The starting design is a 71-residue minibinder with three helices, set against a DUF7674 domain-containing protein from Bacteroidota.

Target sequence: MNDFEKLDIFISKIVKDKLYEMVPEYSYYENEETGIYFFMNEFTSALIDEIEQSQSNKFIDNSFEFINSLGESHNLEIVNIVKVGVLEILYTSEKLKREKIEELLSEKLKPIFRSFSKYYY

Starting binder sequence: SEMTEEEFDRQAREAARQLADYLGFFFKNTNVEDFIDKFVDFIKETADEDDREDMLEFVEDNIERRLERLQ

Co-folded model of the target and the binder:
Amino acid sequence: MNDFEKLDIFISKIVKDKLYEMVPEYSYYENEETGIYFFMNEFTSALIDEIEQSQSNKFIDNSFEFINSLGESHNLEIVNIVKVGVLEILYTSEKLKREKIEELLSEKLKPIFRSFSKYYY
Amino acid sequence: SEMTEEEFDRQAREAARQLADYLGFFFKNTNVEDFIDKFVDFIKETADEDDREDMLEFVEDNIERRLERLQ
Repeated sequence: MNDFEKLDIFISKIVKDKLYEMVPEYSYYENEETGIYFFMNEFTSALIDEIEQSQSNKFIDNSFEFINSLGESHNLEIVNIVKVGVLEILYTSEKLKREKIEELLSEKLKPIFRSFSKYYY
Repeated sequence: SEMTEEEFDRQAREAARQLADYLGFFFKNTNVEDFIDKFVDFIKETADEDDREDMLEFVEDNIERRLERLQ
């Protein structure tokens, strides 16, 4: 593993640790080979299942606070983790109403979420 | 010609601040001092004592290269 991969691993760990801090309701078995996009996709799948079962709860509220907090980053790499790791999965889910999801997103993330209409029904 | 522990700590904390600025993680529940401490620990864990200065230069270069990709 080269030095550039080590810094990426550190950055990914910071993002993962932030999720566990902000969303203590979430649990996940981590291994060192799990990339940040796969990790975020699994988190998003759990969130979708919870939204389908409930109108609102602590896990849902904390999850969107985390998502929106990451989305406030001025770093395009971090924003892309949110866009591809979370928003695309939310947009394409057959279980969710897009209008309801959009209401939960920050003003910065709303247009990013809507942009998926260019690629999906 | 060797770097004192005090000088290493100062330079490593400066690099950590640059990385934190780059990442934009200083929102809700972010503790800047905790982030800086974790980064300093990362450097100490990753680089032998003889290699710490070189590792800090490497981190700085890596940040610059990532900034170029964002433009």

All structures and binding outcomes here come from prediction, not from experiment.

The binder's Leu19, Leu23, Phe25, Phe35, Phe39 and Phe42 cover a largely hydrophobic helical surface formed by the target's Leu7, Phe10, Ile11, Ile14 and Ile78. Alongside, binder Tyr22 hydrogen-bonds to target Asn75 and Glu77, and binder Arg66 forms salt bridges with target Asp8 and Glu77. Each round makes one or more swaps in the incumbent, the best design so far, and is compared with it.

## Round 1: M55F

Variant M55F gives a gain in predicted affinity. Met55, on the binder's third helix, has no stable contact with the target, whereas Phe55 rests against target Asp3 and Lys6. Nearby, binder Phe58 picks up target Leu7. The rigid ring probably extends the buried surface, and the swap is kept.

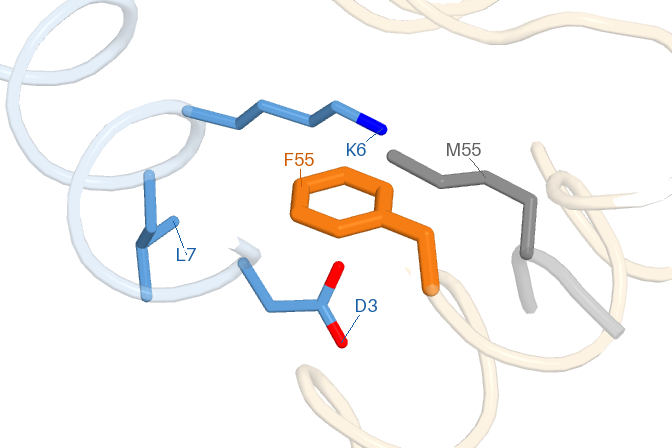
M55F beside target Asp3, Lys6 and Leu7, with the old side chain gray, the new one orange and target residues blue. Throughout, dashed lines are the polar contacts of just the one model drawn; the text counts only contacts that most of the models share.

## Round 2: L23H+F55R

With L23H+F55R, the binder is predicted to be far looser than the incumbent. No reliable complex emerges. Leu23, in the first helix, had touched target Ser73 and Asn75, and Phe55 had covered Asp3 and Lys6. Both swaps make a hydrophobic position polar, and their effects cannot be separated.

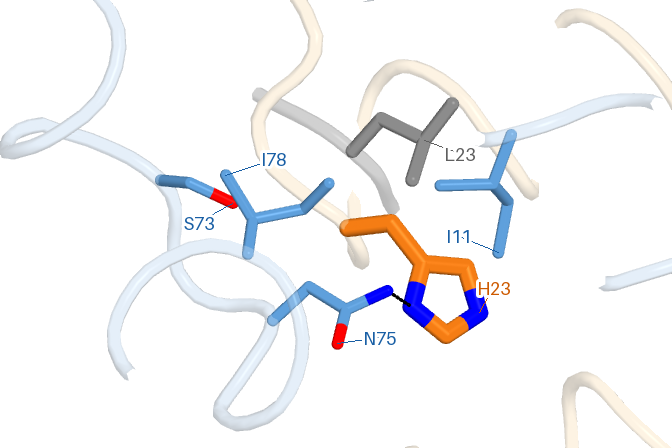
L23H with target Ile11, Ser73, Asn75 and Ile78.

## Round 3: L70Q

In the presence of L70Q, predicted binding is enhanced. Binder Leu70, at the end of the third helix, made no lasting contact. Gln70 lies against target Asn75 and Leu76, hydrogen-bonding to the former and to the backbone of the latter, while binder Tyr22 regains bonds to Asn75 and Glu77. An amide seems to suit this polar edge, and the swap carries forward.

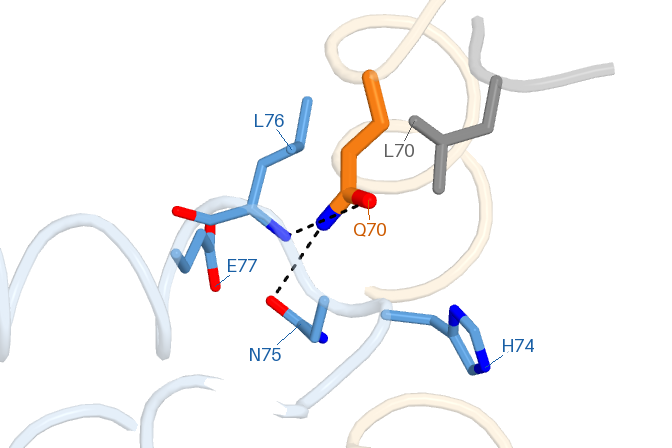
L70Q near target His74, Asn75, Leu76 and Glu77, with the old binder laid onto the new pose.

## Round 4: Y22V

The binder carrying Y22V is predicted to underperform the incumbent. Tyr22, in the first helix, lay against target Asn75 and hydrogen-bonded to it and to Glu77. Val22 holds none of these contacts, presumably because it lacks both the reach and the hydroxyl. Tyrosine stays.

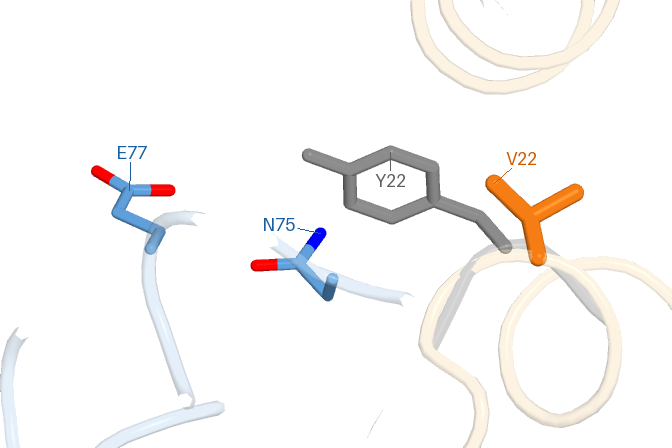
Y22V with target Asn75 and Glu77.

## Round 5: F26Y+T30V

Variant F26Y+T30V raises predicted affinity. In the binder's loop, Phe26 sat against target Leu70, Ser73 and Ile78, while Tyr26 lies on Ile14 instead. Position 30 only grazes target Lys18, before and after. A rearranged loop may explain the gain, but neither swap is isolated, and both are kept.

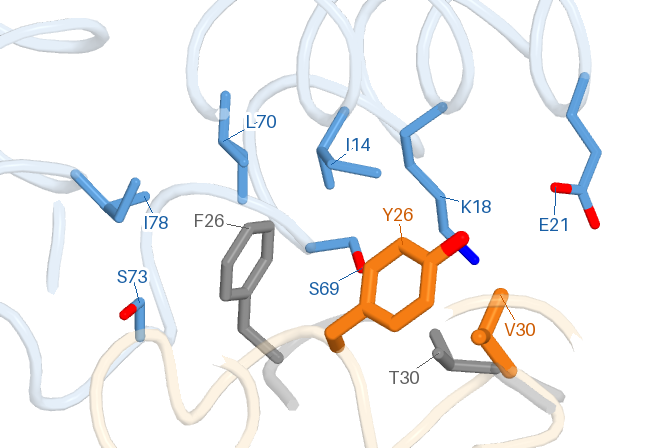
F26Y+T30V with target Ile14, Lys18, Leu70, Ser73 and Ile78.

## Round 6: F27R

With F27R, the binder is expected to be much looser than the incumbent. Loop residue Phe27 had no persistent target contact, and Arg27 adds packing on target Met22 and a salt bridge to Glu65. However, binder Tyr22 loses its hydrogen bonds and Tyr26 leaves target Ile14. The new charge pair apparently comes at the cost of established contacts, and the swap is dropped.

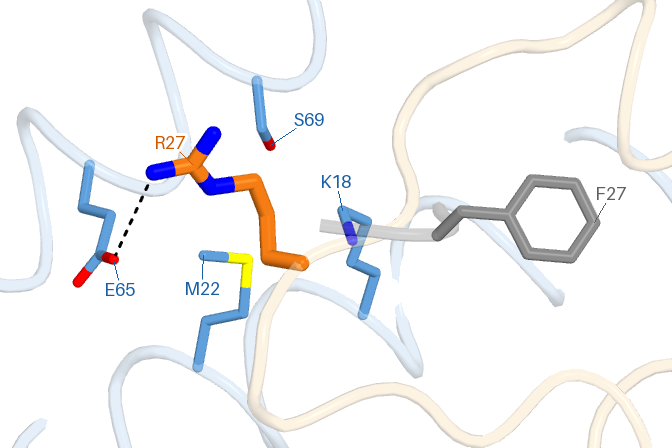
F27R near target Lys18, Met22, Glu65 and Ser69, with the old binder laid onto the new pose.

## Round 7: N29G

In the presence of N29G, predicted binding appears essentially unaffected. The binder's loop residue Asn29 only brushes target Lys18 and Ser69, so glycine seems to remove little of value. The incumbent stands.

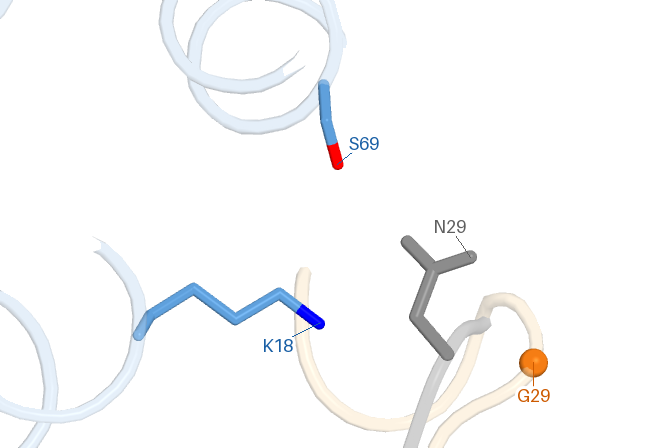
N29G with target Lys18 and Ser69.

## Round 8: F42L

The binder carrying F42L falls far short of the incumbent in predicted binding. Phe42, on the second helix, spans target Lys6, Ile9 and Phe10, and with leucine no dependable pose is found. Hydrophobicity alone seems insufficient where a broad ring covered this surface.

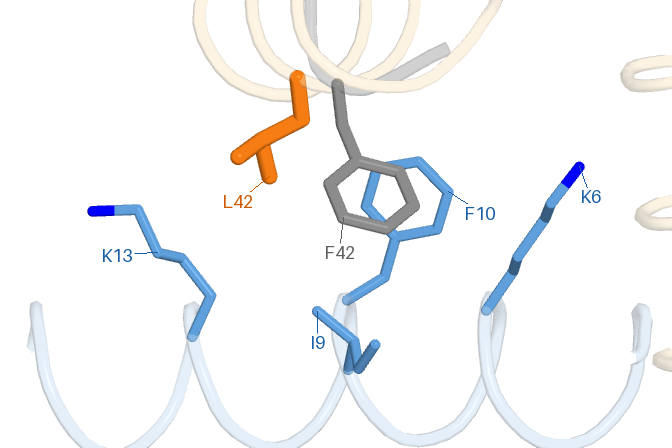
F42L with target Lys6, Ile9, Phe10 and Lys13.

## Round 9: F27R+R69A

Variant F27R+R69A brings a large loss in predicted affinity. Arg27 now merely skims target His74, and binder position 69, in the third helix, makes no stable contact as either residue. Binder Tyr22 again loses its hydrogen bonds, and Leu19 leaves target Leu7. F27R alone was already damaging, and R69A does not rescue it.

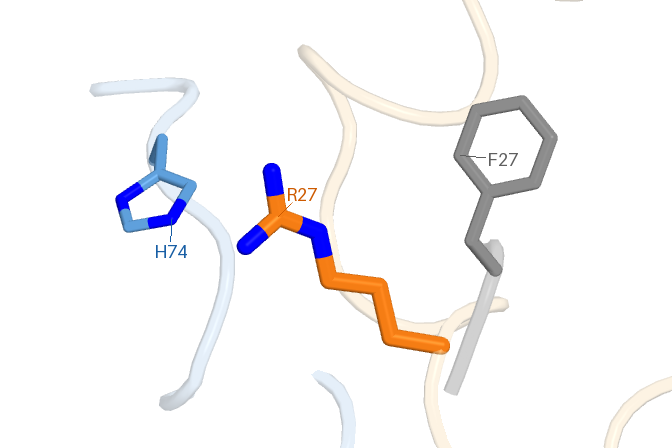
F27R with target His74.

## Round 10: F39L

With F39L, the modelled binder is far looser than the incumbent. Phe39, on the second helix, lies against target Phe10, and the leucine variant cannot be placed with confidence. Ring-to-ring packing may be what this site needs.

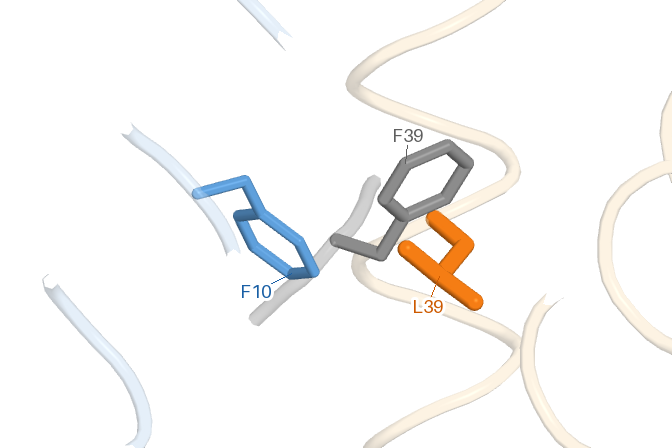
F39L with target Phe10.

## Round 11: K28A+N62R

In the presence of K28A+N62R, predicted binding is diminished. Alanine removes only the faint contact of loop residue Lys28 with target Glu72. On the third helix, Arg62 trades the contact of Asn62 with target Leu7 for Phe4 and a salt bridge to Glu77. Meanwhile, the bonds from binder Tyr22, Arg66 and Gln70 to target Glu77, Asp8 and Asn75, respectively, disappear. Arg62 may compete with this network, though it is not tested alone.

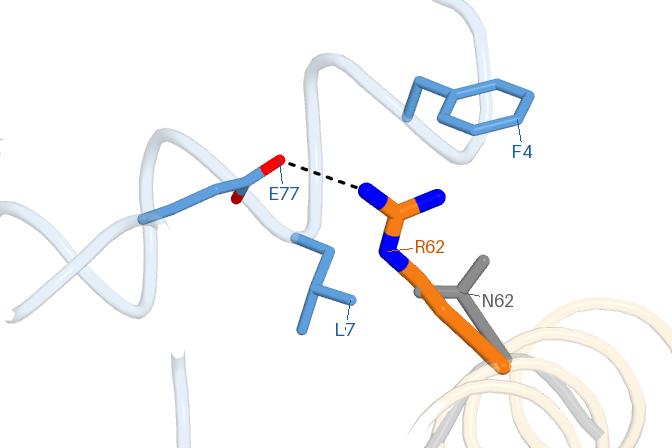
N62R near target Phe4, Leu7 and Glu77, with the old binder laid onto the new pose.

## Round 12: F39L+N62R

The binder carrying F39L+N62R is predicted to trail the incumbent by a wide margin. No trustworthy pose remains to replace the contacts of Phe39 with target Phe10 and Asn62 with Leu7. F39L did the same alone, so this says little about Arg62.

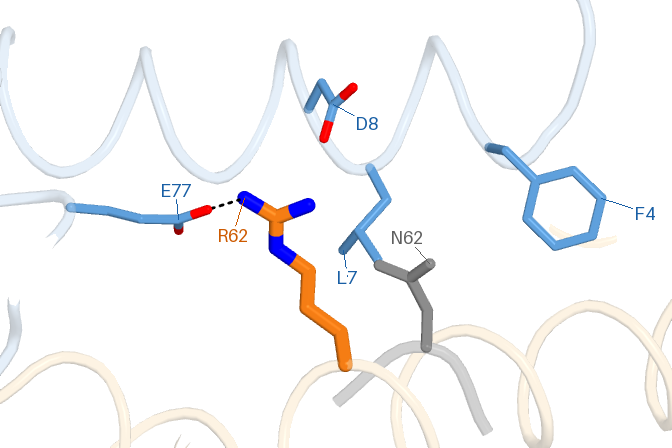
N62R with target Phe4, Leu7, Asp8 and Glu77.

## Round 13: L23F+F35Y

Variant L23F+F35Y sharply lowers predicted affinity. Phe23 keeps leucine's packing on target Ile11 and Ile78 but loses its backbone hydrogen bond to Ser73. Tyr35, on the second helix, still meets target Phe10 and Ile14. In the loop, binder Phe25 leaves target Leu70 and Ile78, and Tyr26 leaves Ile14. Added bulk may displace the loop, but either swap could be responsible.

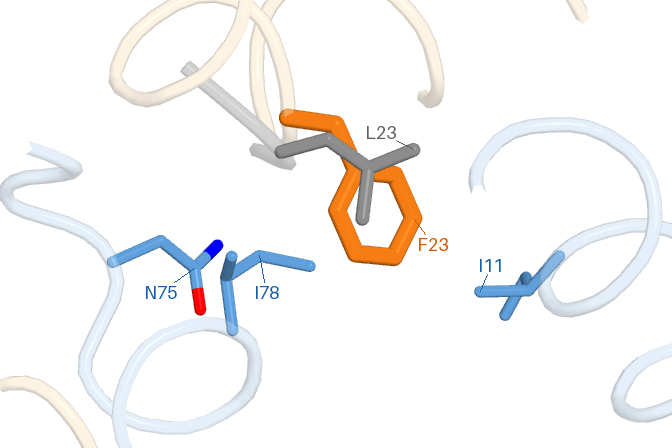
L23F with target Ile11, Asn75 and Ile78.

## Round 14: F35A+F39W

With F35A+F39W, the binder is expected to be far looser than the incumbent. Both original rings met target Phe10, and Phe35 also covered Ile14. Shrinking one and enlarging the other yields no convincing complex, which suggests that bulk cannot simply be moved between them.

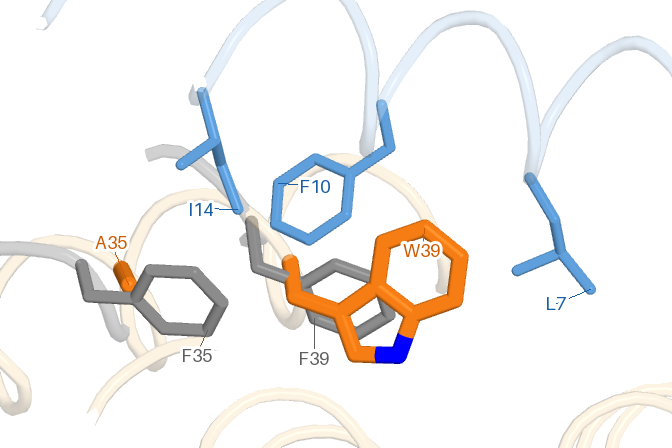
F35A+F39W with target Leu7, Phe10 and Ile14.

## Round 15: F58Y+R66L

In the presence of F58Y+R66L, predicted binding is greatly diminished. On the third helix, Tyr58 retains phenylalanine's contacts with target Asp3, Phe4 and Leu7. Leu66 cannot make arginine's salt bridges to Asp8 and Glu77, and binder Tyr22 also loses its hydrogen bonds. The missing charge is the likelier cause, though it is not isolated.

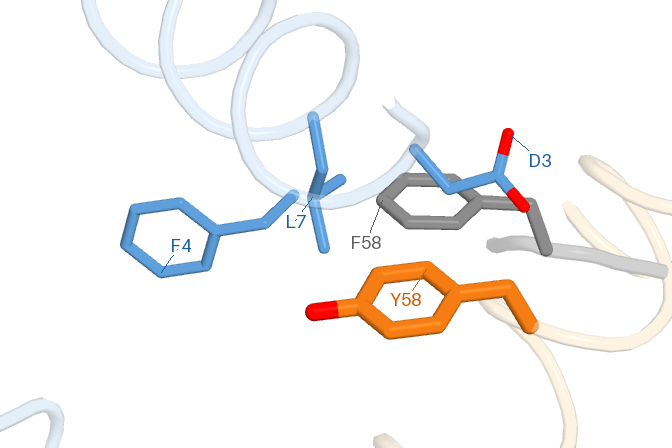
F58Y with target Asp3, Phe4 and Leu7.

## Round 16: L23Y+R66I

The binder carrying L23Y+R66I is predicted to underperform the incumbent badly. Tyr23 touches target Ile11, Asn75 and Ile78 but lacks the backbone bond to Ser73. Ile66 forfeits the salt bridges, and binder Leu19 loses target Leu7 and Phe10. Crowding at 23 and lost charge at 66 are both plausible causes.

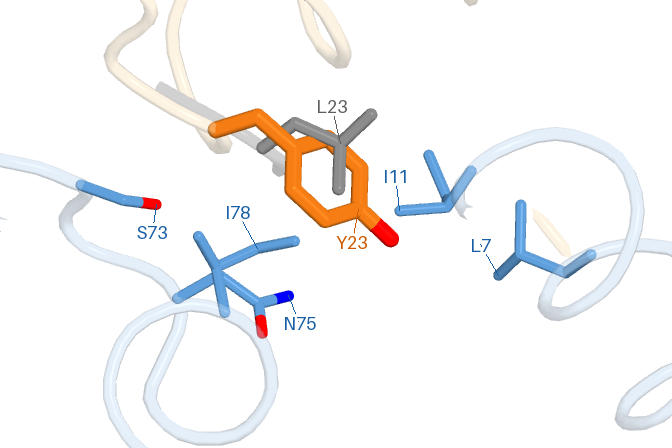
L23Y with target Leu7, Ile11, Ser73, Asn75 and Ile78.

## Round 17: F25N+Y26D

Variant F25N+Y26D improves predicted affinity. Asn25 gives up phenylalanine's contacts with target Leu70, Ser73 and Ile78, and Asp26 exchanges packing on Ile14 for a backbone hydrogen bond to Lys18. Binder Phe27 now settles against target Ile14, Val15 and Lys18, although Leu23 loses Ser73 and Ile78. The polar pair may free the loop to seat this ring, and both swaps are kept.

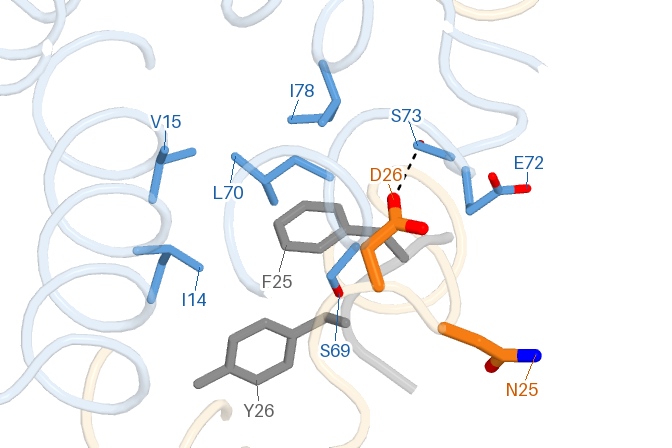
F25N+Y26D with target Ile14, Val15, Leu70, Ser73 and Ile78.

## Round 18: K38T+F42Y

With K38T+F42Y, the binder is predicted to be looser than the incumbent. On the second helix, Thr38 still touches target Phe10 but loses lysine's salt bridge to Asp17. Tyr42 keeps the ring's packing and adds a hydrogen bond to the backbone of target Lys6, while binder Thr46 loses its own bond to Lys6. The lost salt bridge may tip the balance, but the swaps are not separated.

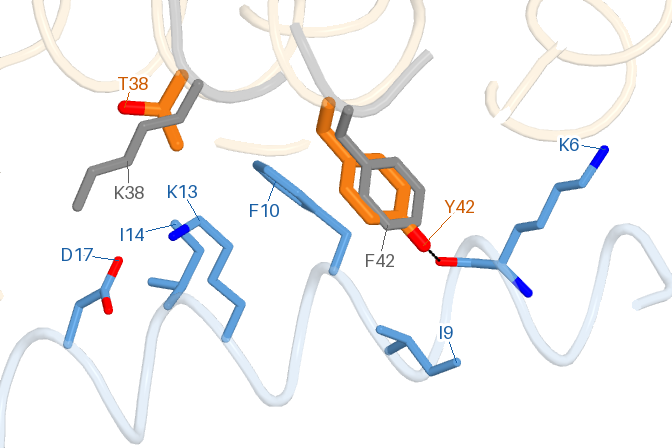
K38T+F42Y with target Lys6, Ile9, Phe10 and Asp17.

## The final design and what the target wants

The best design is that of round 17, which differs from the start by F25N+F26D+T30V+M55F+L70Q. It is predicted to bind far better than the start, with a confidently modelled interface.

Final binder sequence: SEMTEEEFDRQAREAARQLADYLGNDFKNVNVEDFIDKFVDFIKETADEDDREDFLEFVEDNIERRLERQQ

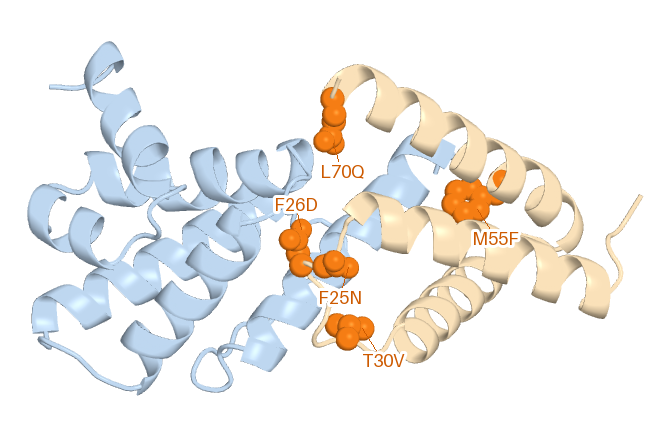
The final complex, with the target pale blue, the binder pale orange and side chains that differ from the start as orange spheres.

The predictions favor aromatic cover along the target's first helix. Binder Phe35, Phe39 and Phe42 surround target Phe10, supported by Leu19, while Phe55 and Phe58 extend the cover toward Asp3. In the loop, the favored arrangement has polar residues at 25 and 26, with Phe27 on target Ile14, Val15, Lys18 and Ile78.

The edges call for matched polar groups: binder Tyr22 and Gln70 hydrogen-bonding around target Asn75 to Glu77 and, on less direct evidence, Arg66 pairing with Asp8 and Glu77 and Lys38 with Asp17.

The predictions disfavor leucine at binder position 39 or 42, valine at 22 and arginine at 27. Rings at 23, arginine at 62 and aliphatic residues at 66 also fare poorly, though only ever alongside other swaps. A new salt bridge is not expected to help when established contacts are lost with it.